# Side-chain chemistry in a minibinder for holo-[acyl-carrier-protein] synthase

The starting design is a 93-residue helical minibinder that lays its first helix against a largely helical face of holo-[acyl-carrier-protein] synthase from Pseudomonadota. All structures and outcomes here are computed predictions, and none comes from an experiment.

Target sequence: MIFGIGTDICDIRRLRATYARRGERFAEKVLGPQELEVFRYRLAKVEARGLSYLATRFSAKEAFSKAIGTGMRTPMSWRACQILNARSGKPEIRLHGPLAAWFEAQGLRAHVSVTDETDYAASFVVVETQET

Starting design: GEEERRVRAVVEMVLFFFDVLVFYIEFGLTEEVRRSLRLMREEIIRELRKMPPGQRRRVFAAVRASLIDDYEDDPAIQDLILRKLREIFAEAQ

In silico complex, binder last:
């Protein structure tokens, strides 16, 4: 059964401007440890690819916060919700800390889709119950 | 101990509030975001009011130091958030 859905559209141009002003400190507030490693690798290769990665993860975390109904407030936080690629390349949601405990206690499962274009990143999250 | 864990938890709560606030000042404050910020602010004030004044002062000092460091290259934002920090702590008294 569907517990909730969420969508988000992130203007990469505004995110790029924020990054230009705040640097890596901004990315460190949004990205969890594994995401930050991927971000740094992509950024070093091609800056635009790094910033698109940051935008897709930000967008997906916002979409997830809407899907669970809390918005961006405790137990939800940007770093507690990582979007990591499986071996197939498919993005998957990995939850940590109190958020993970809360999500599991609710009997929930999440699915995410992310996409990006030159100027925008978009994300869609479906959260469903695992109950019988 | 327990006091140190409580102080640290409240510090993190306040710092997260300001991270959300600063981000959305730049990206635009929707009604949904304003509601989330309002709820977080109310929770922060409730937690501060449970603390002895000495613990509140420790939280204030730690948060202030972190915000100054985190936003040292953006004086306009730094001034704004430090003013809001003072307002929150004044209300919690």
């Amino acid at each position: 059964m569907i517990f909730g859905i969420g969508t988000d559209i992130c203007d990469i141009r505004r995110l790029r401007a924020t990054y230009a002003r705040r640097g890596e400190r901004f990315a460190e507030k949004v990205l969890g440890p594994q995401e930050l490693e991927v971000f740094r690798y992509r950024l070093a290769k091609v800056e635009a690819r790094g910033l698109s990665y940051l935008a897709t993860r930000f967008s997906a975390k916002e979409a997830f916060s809407k899907a669970i109904g809390t918005g961006m407030r405790t137990p939800m936080s940007w770093r507690a919700c990582q979007i990591l690629n499986a071996r197939s390349g498919k993005p998957e949601i990995r939850l940590h800390g109190p958020l993970a405990a809360w999500f599991e206690a609710q009997g929930l499962r999440a699915h995410v889709s992310v996409t990006d274009e030159t100027d925008y990143a978009a994300s869609f999250v479906v959260v469903e119950t695992q109950e019988t | 101990g327990e006091e140190e864990r409580r102080v640290r938890a409240v510090v993190e709560m306040v710092l997260f509030f300001f991270d959300v606030l600063v981000f959305y000042i730049e990206f635009g404050l929707t009604e949904e975001v304003r509601r989330s910020l309002r709820l977080m602010r109310e929770e922060i004030i409730r937690e501060l009011r449970k603390m002895p004044p000495g613990q509140r002062r420790r939280v204030f000092a730690a948060v202030r130091a972190s915000l100054i460091d985190d936003y040292e290259d953006d004086p306009a934002i730094q001034d704004l958030i430090l003013r809001k920090l003072r307002e929150i702590f004044a209300e919690a008294q």

Along binder helix 1, F16 and V20 rest on target W78, F23 sits among target F26, F58 and W78, and F27 lies against target R14 and L15. Binder Y24 hydrogen-bonds to target E62. Around this hydrophobic core runs a basic rim, where binder D19 and D70 pair with target K29, D69 with target R25, E26 with target R21 and R22, and D74 with target R22. Binder helix 2 leans on target K66 and R73.

Every mutation is in the binder. Each variant is made from, and compared with, the best design so far, called the parent sequence.

## 1. E to G at position 32

Changing E to G at position 32 is predicted to be neutral, and the parent sequence stays. The glutamate on helix 2 lies against target K66, whereas glycine makes no lasting contact. This peripheral interaction seems to contribute little.

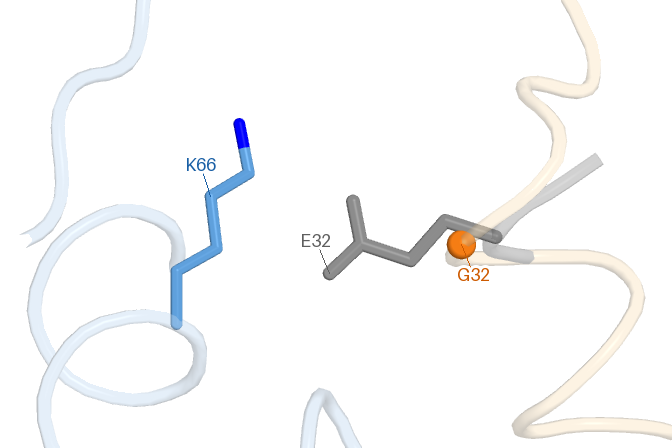
E to G at position 32 beside target K66, with the old side chain in gray, the new one in orange and target residues in blue. Only one of the repeated predictions is pictured each time, with dashes for its possible hydrogen bonds; the text follows the consensus of the predictions, so the two can differ.

## 2. S to P at position 36

Mutating S to P at position 36 is predicted to be severely damaging. Serine only grazes target T70, G71 and M72, and the proline variant cannot be placed reliably on the target. Proline lacks a backbone NH, so it probably distorts helix 2.

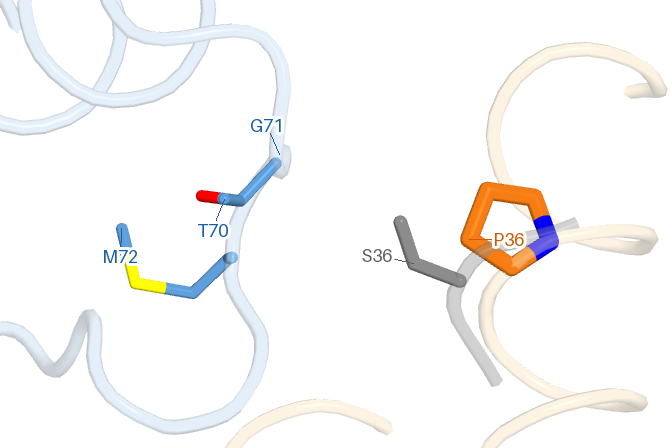
S to P at position 36, overlaid on the earlier design's pose, with target T70, G71 and M72.

## 3. E to D at position 26

With E to D at position 26, the design is predicted to bind far better and becomes the parent sequence. Aspartate keeps the salt bridges to target R21 and R22, trading a backbone hydrogen bond with R14 for packing against T18 and R21. Binder F23 gains target L15 and T18, and binder F27 gains target C10, although binder L39 and M40 leave target R73 and Y71 leaves target R22. The shorter acid may let this end of helix 1 sit closer.

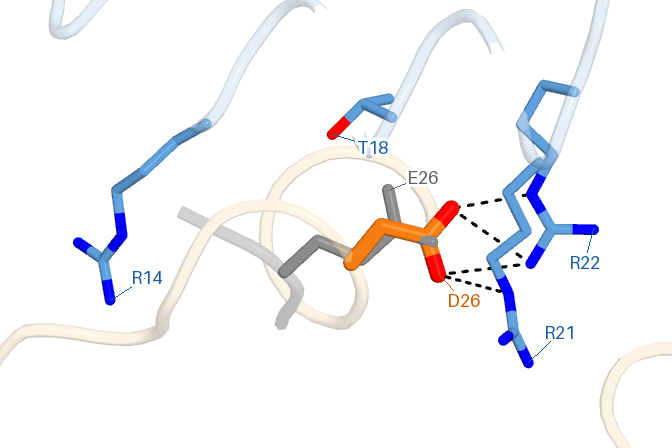
E to D at position 26, with target R14, T18, R21 and R22.

## 4. F to R at position 17

The mutation F to R at position 17 is predicted to be beneficial and is carried forward. Phenylalanine has no regular partner, while arginine hydrogen-bonds to the backbone of target M72 and lies along R73. Binder V20 also reaches M72 and binder Y71 returns to target R22, though contacts with target L15, F58 and K66 are shed. A long hydrogen-bond donor seems to suit this target loop.

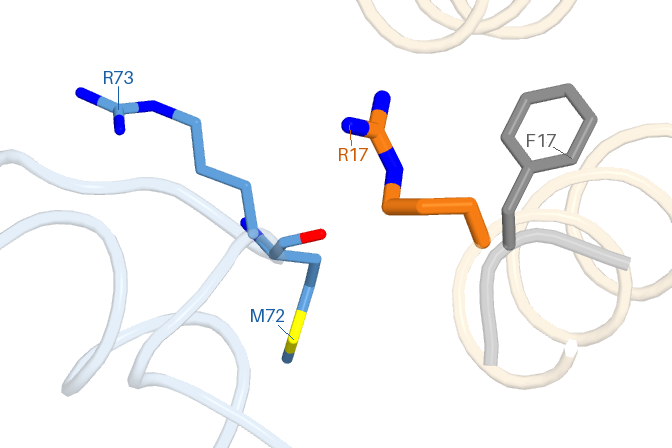
F to R at position 17, with target M72 and R73.

## 5. V to I at position 20

Going from V to I at position 20 is predicted to impair binding. Valine touches both target M72 and W78, but isoleucine keeps only W78, and binder E43 loses its hydrogen bond to target T74. There may be little room for the extra carbon.

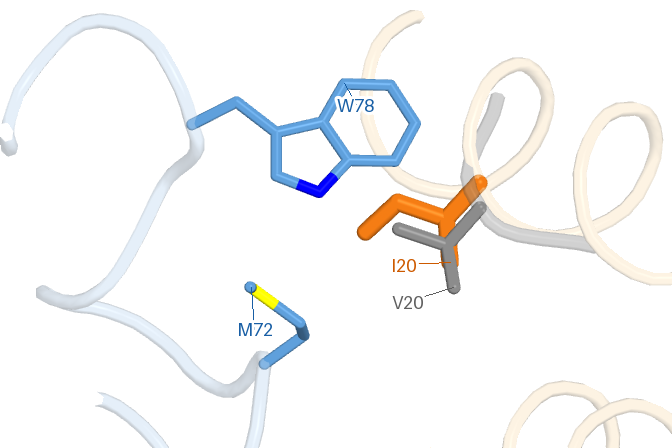
V to I at position 20, with target M72 and W78.

## 6. F to N at position 27

The variant with F to N at position 27 is predicted to bind worse. The ring covers target C10, R14 and L15, whereas asparagine keeps R14 and hydrogen-bonds to T18. That bond apparently cannot replace the nonpolar surface, and binder V20, F23 and Y24 lose contacts too.

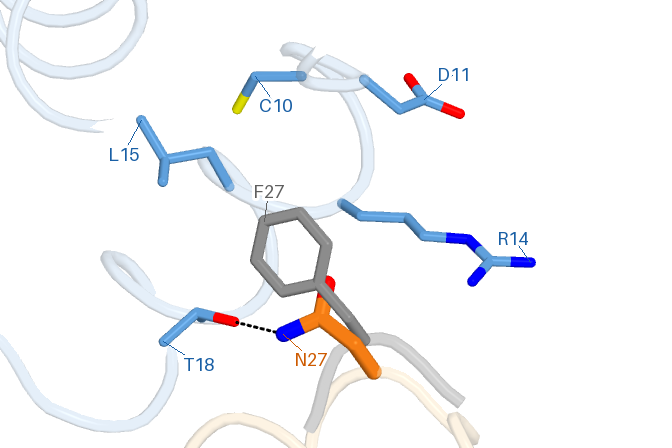
F to N at position 27, with target C10, R14, L15 and T18.

## 7. F to S at position 27

Changing F to S at position 27 is predicted to be deleterious. Serine merely brushes target R14 and T18, leaving C10 and L15 behind. As with asparagine, contacts with target M72, W78 and E62 drop away, suggesting that the ring helps seat the whole helix.

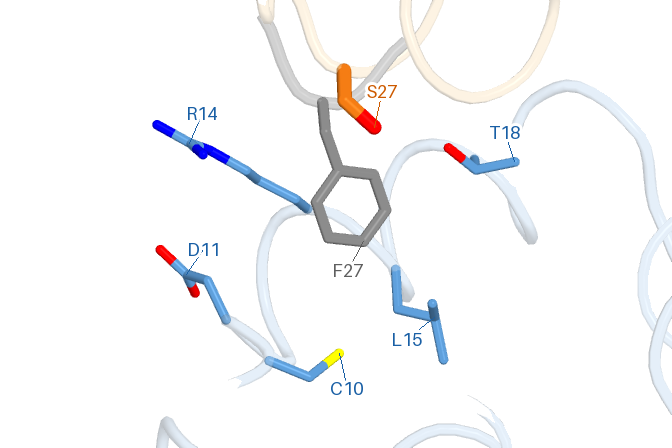
F to S at position 27, with target C10, R14, L15 and T18.

## 8. V to W at position 22

Mutating V to W at position 22 is predicted to impair binding. Valine hardly reaches target R22. Tryptophan lies against it, but that arginine loses its packing with binder Y71 and its salt bridge to binder D74. The new contact seems to displace more useful ones.

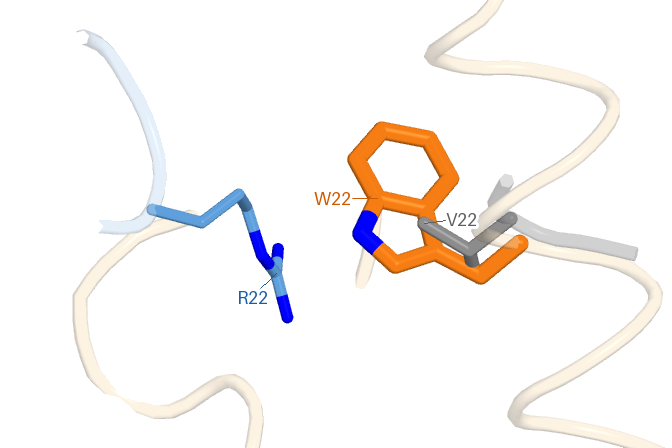
V to W at position 22, with target R22.

## 9. D to E at position 74

With D to E at position 74, the design is predicted to bind worse. This loop aspartate pairs with target R22, and glutamate keeps that bridge while adding one to R21. Binder D26 comes off target T18, but the contacts do not clearly explain the result.

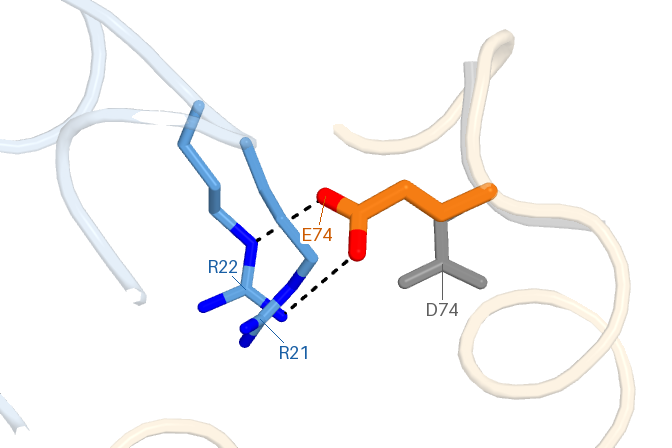
D to E at position 74, with target R21 and R22.

## 10. F to D at position 27

The mutation F to D at position 27 is predicted to be strongly deleterious. No dependable arrangement of the complex emerges, so new contacts cannot be read. Despite nearby target R14, a carboxylate is probably costly to bury where the ring meets target C10 and L15.

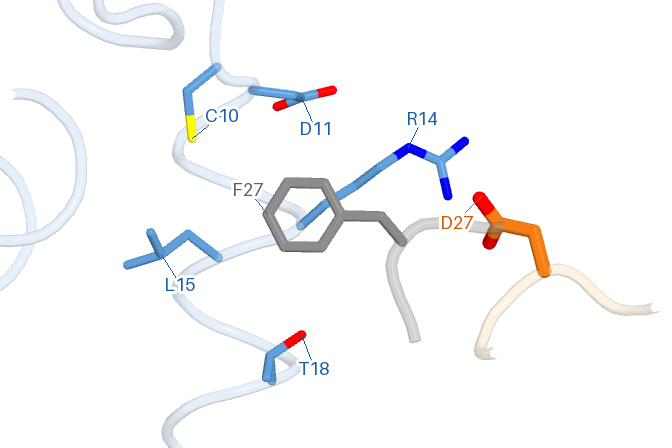
F to D at position 27, overlaid on the earlier design's pose, with target C10, D11, R14 and L15.

## 11. D to G at position 26

The variant with D to G at position 26 is predicted to bind far worse. Aspartate rests on target T18 and pairs with R22, while glycine only skims target R14, and the binder docks differently. Both the lost charge and a more flexible helix could contribute.

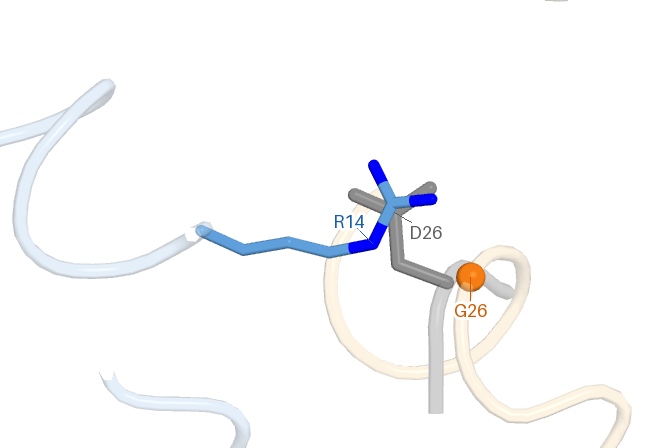
D to G at position 26, with the old binder overlaid on the new pose beside target R14.

## 12. F to H at position 23

Changing F to H at position 23 is predicted to be highly damaging. Histidine stays against target F26 and W78 but loses F58, while binder F27 picks up target F26 and F58. A polar ring is likely a poor match for this aromatic pocket.

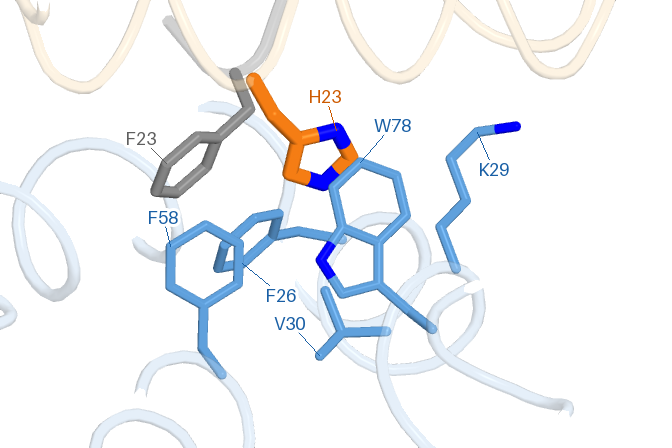
F to H at position 23, with target F26, F58 and W78.

## 13. F to V at position 27

Going from F to V at position 27 is predicted to impair binding. Valine still touches target R14, but the backbone hydrogen bond there is gone, as is the packing against target C10 and L15. Hydrophobicity without the ring's reach seems insufficient.

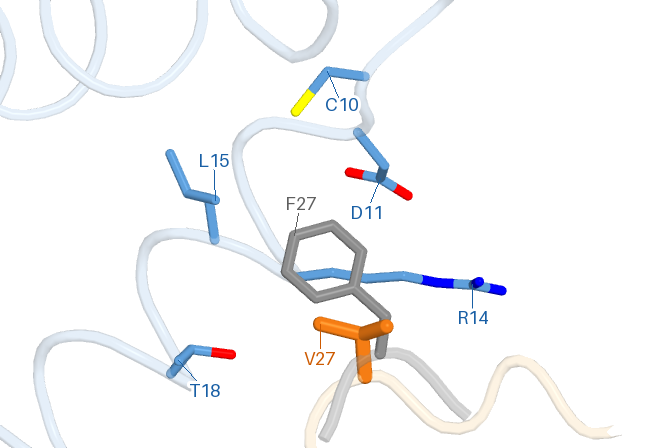
F to V at position 27, with target C10, R14 and L15.

## 14. R to V at position 17

Mutating R to V at position 17 is predicted to impair binding severely. Arginine's hold on the target M72 backbone and on R73 disappears, and valine finds no lasting partner. Binder V20 also leaves M72. Valine is presumably too short, and its side chain cannot donate a hydrogen bond.

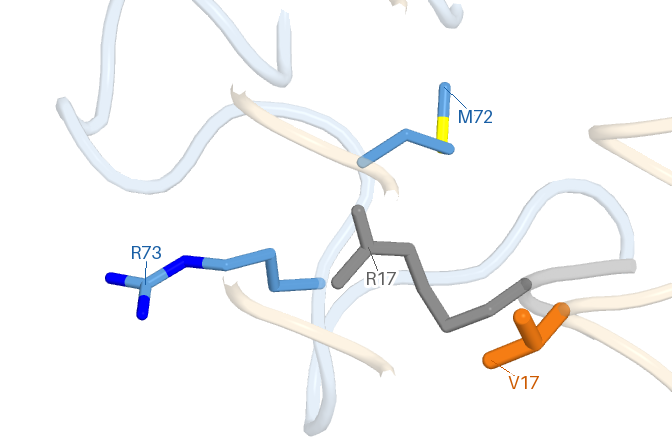
R to V at position 17, with target M72 and R73.

## 15. Y to E at position 71

With Y to E at position 71, the design is predicted to bind much worse. The tyrosine on helix 3 lies against target R22, yet glutamate makes no persistent contact despite its complementary charge. Binder R17 and V20 also lose their interactions with target M72, so the ring may help orient the binder.

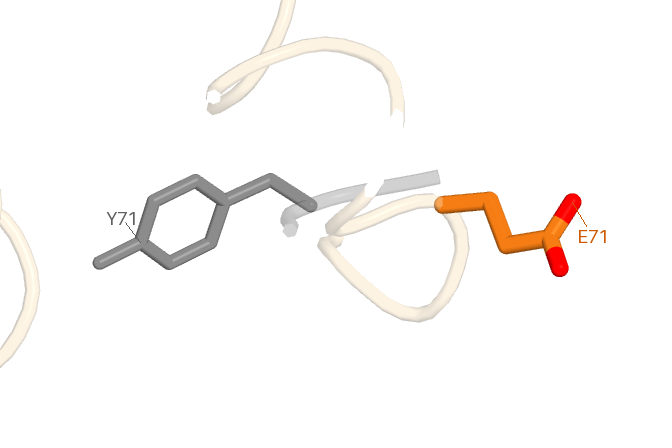
Y to E at position 71, with the old binder overlaid on the new pose and no target residue near enough to draw.

## 16. F to V at position 23

The mutation F to V at position 23 is predicted to be damaging. Valine still meets target F26, F58 and W78, but the surrounding contacts rearrange: binder R17 loses its hydrogen bond to target M72, and binder F27 leaves target C10. The penalty is milder than with histidine, suggesting that nonpolar character matters more here than ring shape.

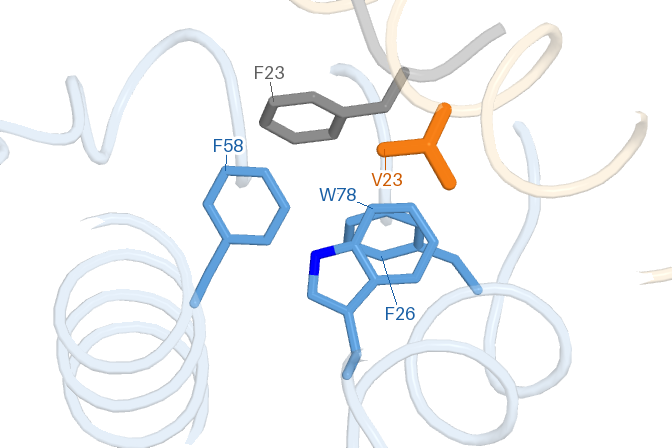
F to V at position 23, with target F26, F58 and W78.

## 17. D to L at position 19

Changing D to L at position 19 is predicted to be strongly deleterious. Leucine nestles against target F26, K29 and W78 but gives up aspartate's salt bridge to K29. The binder shifts, and its F16, R17 and V20 lose interactions with target M72. The charge pair probably holds helix 1 in register.

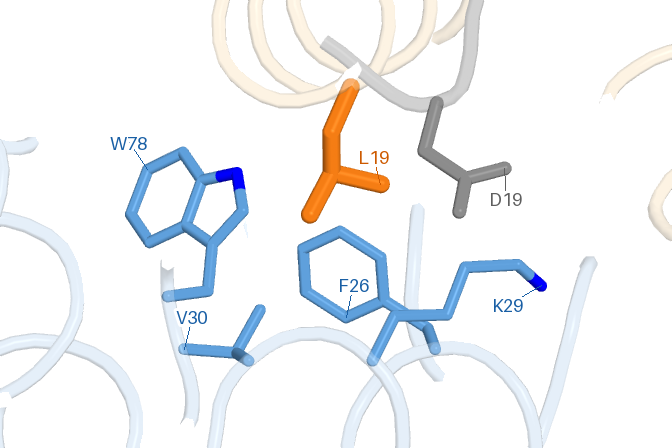
D to L at position 19, with target F26, K29 and W78.

## 18. E to D at position 43

Mutating E to D at position 43 is predicted to be advantageous, and this variant becomes the parent sequence. Glutamate hydrogen-bonds to target T74, whereas aspartate forms a salt bridge with target R73, against which binder L39 settles again. The shorter acid seems better placed to tie helix 2 to this arginine.

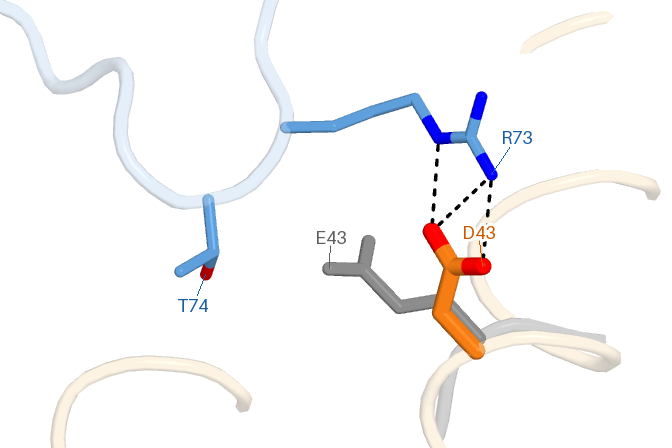
E to D at position 43, with target R73 and T74.

## 19. R to E at position 17

The variant with R to E at position 17 is predicted to bind worse, so arginine stays. Binder R17 lies close to the like charge of target R73, but glutamate forms no stable pair with it and loses the hydrogen bond to the target M72 backbone. Arginine's bonding and packing apparently outweigh the repulsion.

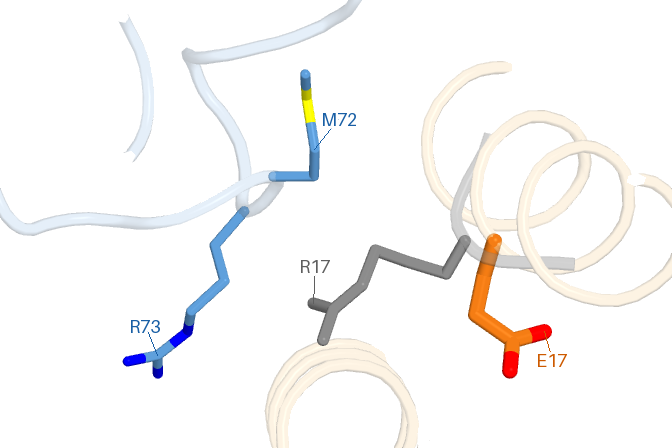
R to E at position 17, with target M72 and R73.

## The best design and what the target wants

Variant 18 ranks highest, combining F to R at position 17, E to D at position 26 and E to D at position 43. It is predicted to bind far better than the starting design, and its interface is modelled with confidence.

Final design: GEEERRVRAVVEMVLFRFDVLVFYIDFGLTEEVRRSLRLMREDIIRELRKMPPGQRRRVFAAVRASLIDDYEDDPAIQDLILRKLREIFAEAQ

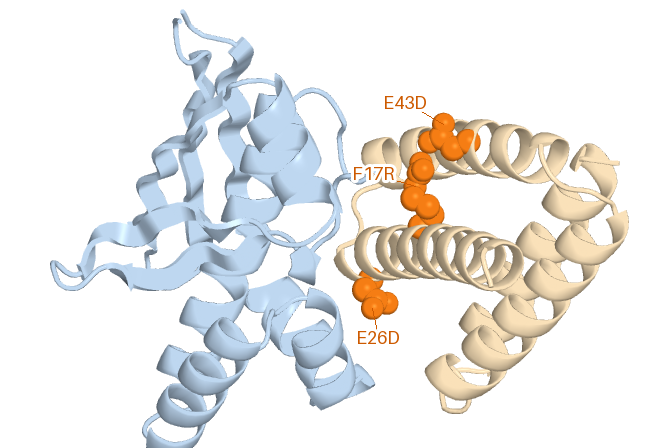
The final complex, with the target in pale blue, the binder in pale orange and the side chains that differ from the start as orange spheres.

The predictions favor a hydrophobic stripe on binder helix 1. F16, which is never varied, and the compact V20 cover target M72 and W78. Phenylalanine is preferred at position 23, against target F26 and W78, and at position 27, against target C10, R14 and L15.

Around that stripe, they favor short acids facing the basic rim: binder D19 for target K29, D26 for target R21 and R22, D43 for target R73, and D74 for target R22. Length appears to matter, since aspartate outranks glutamate at positions 26, 43 and 74. Binder position 17 does best with an arginine reaching the target M72 backbone, and position 71 with a tyrosine against target R22.

The models argue against smaller or polar replacements at binder positions 23 and 27, extra bulk at 20 and 22, glycine at 26 and proline at 36. They also disfavor trading the salt bridge at position 19 for hydrophobic packing, or placing an acid at 17 or 71 merely because a target arginine is nearby.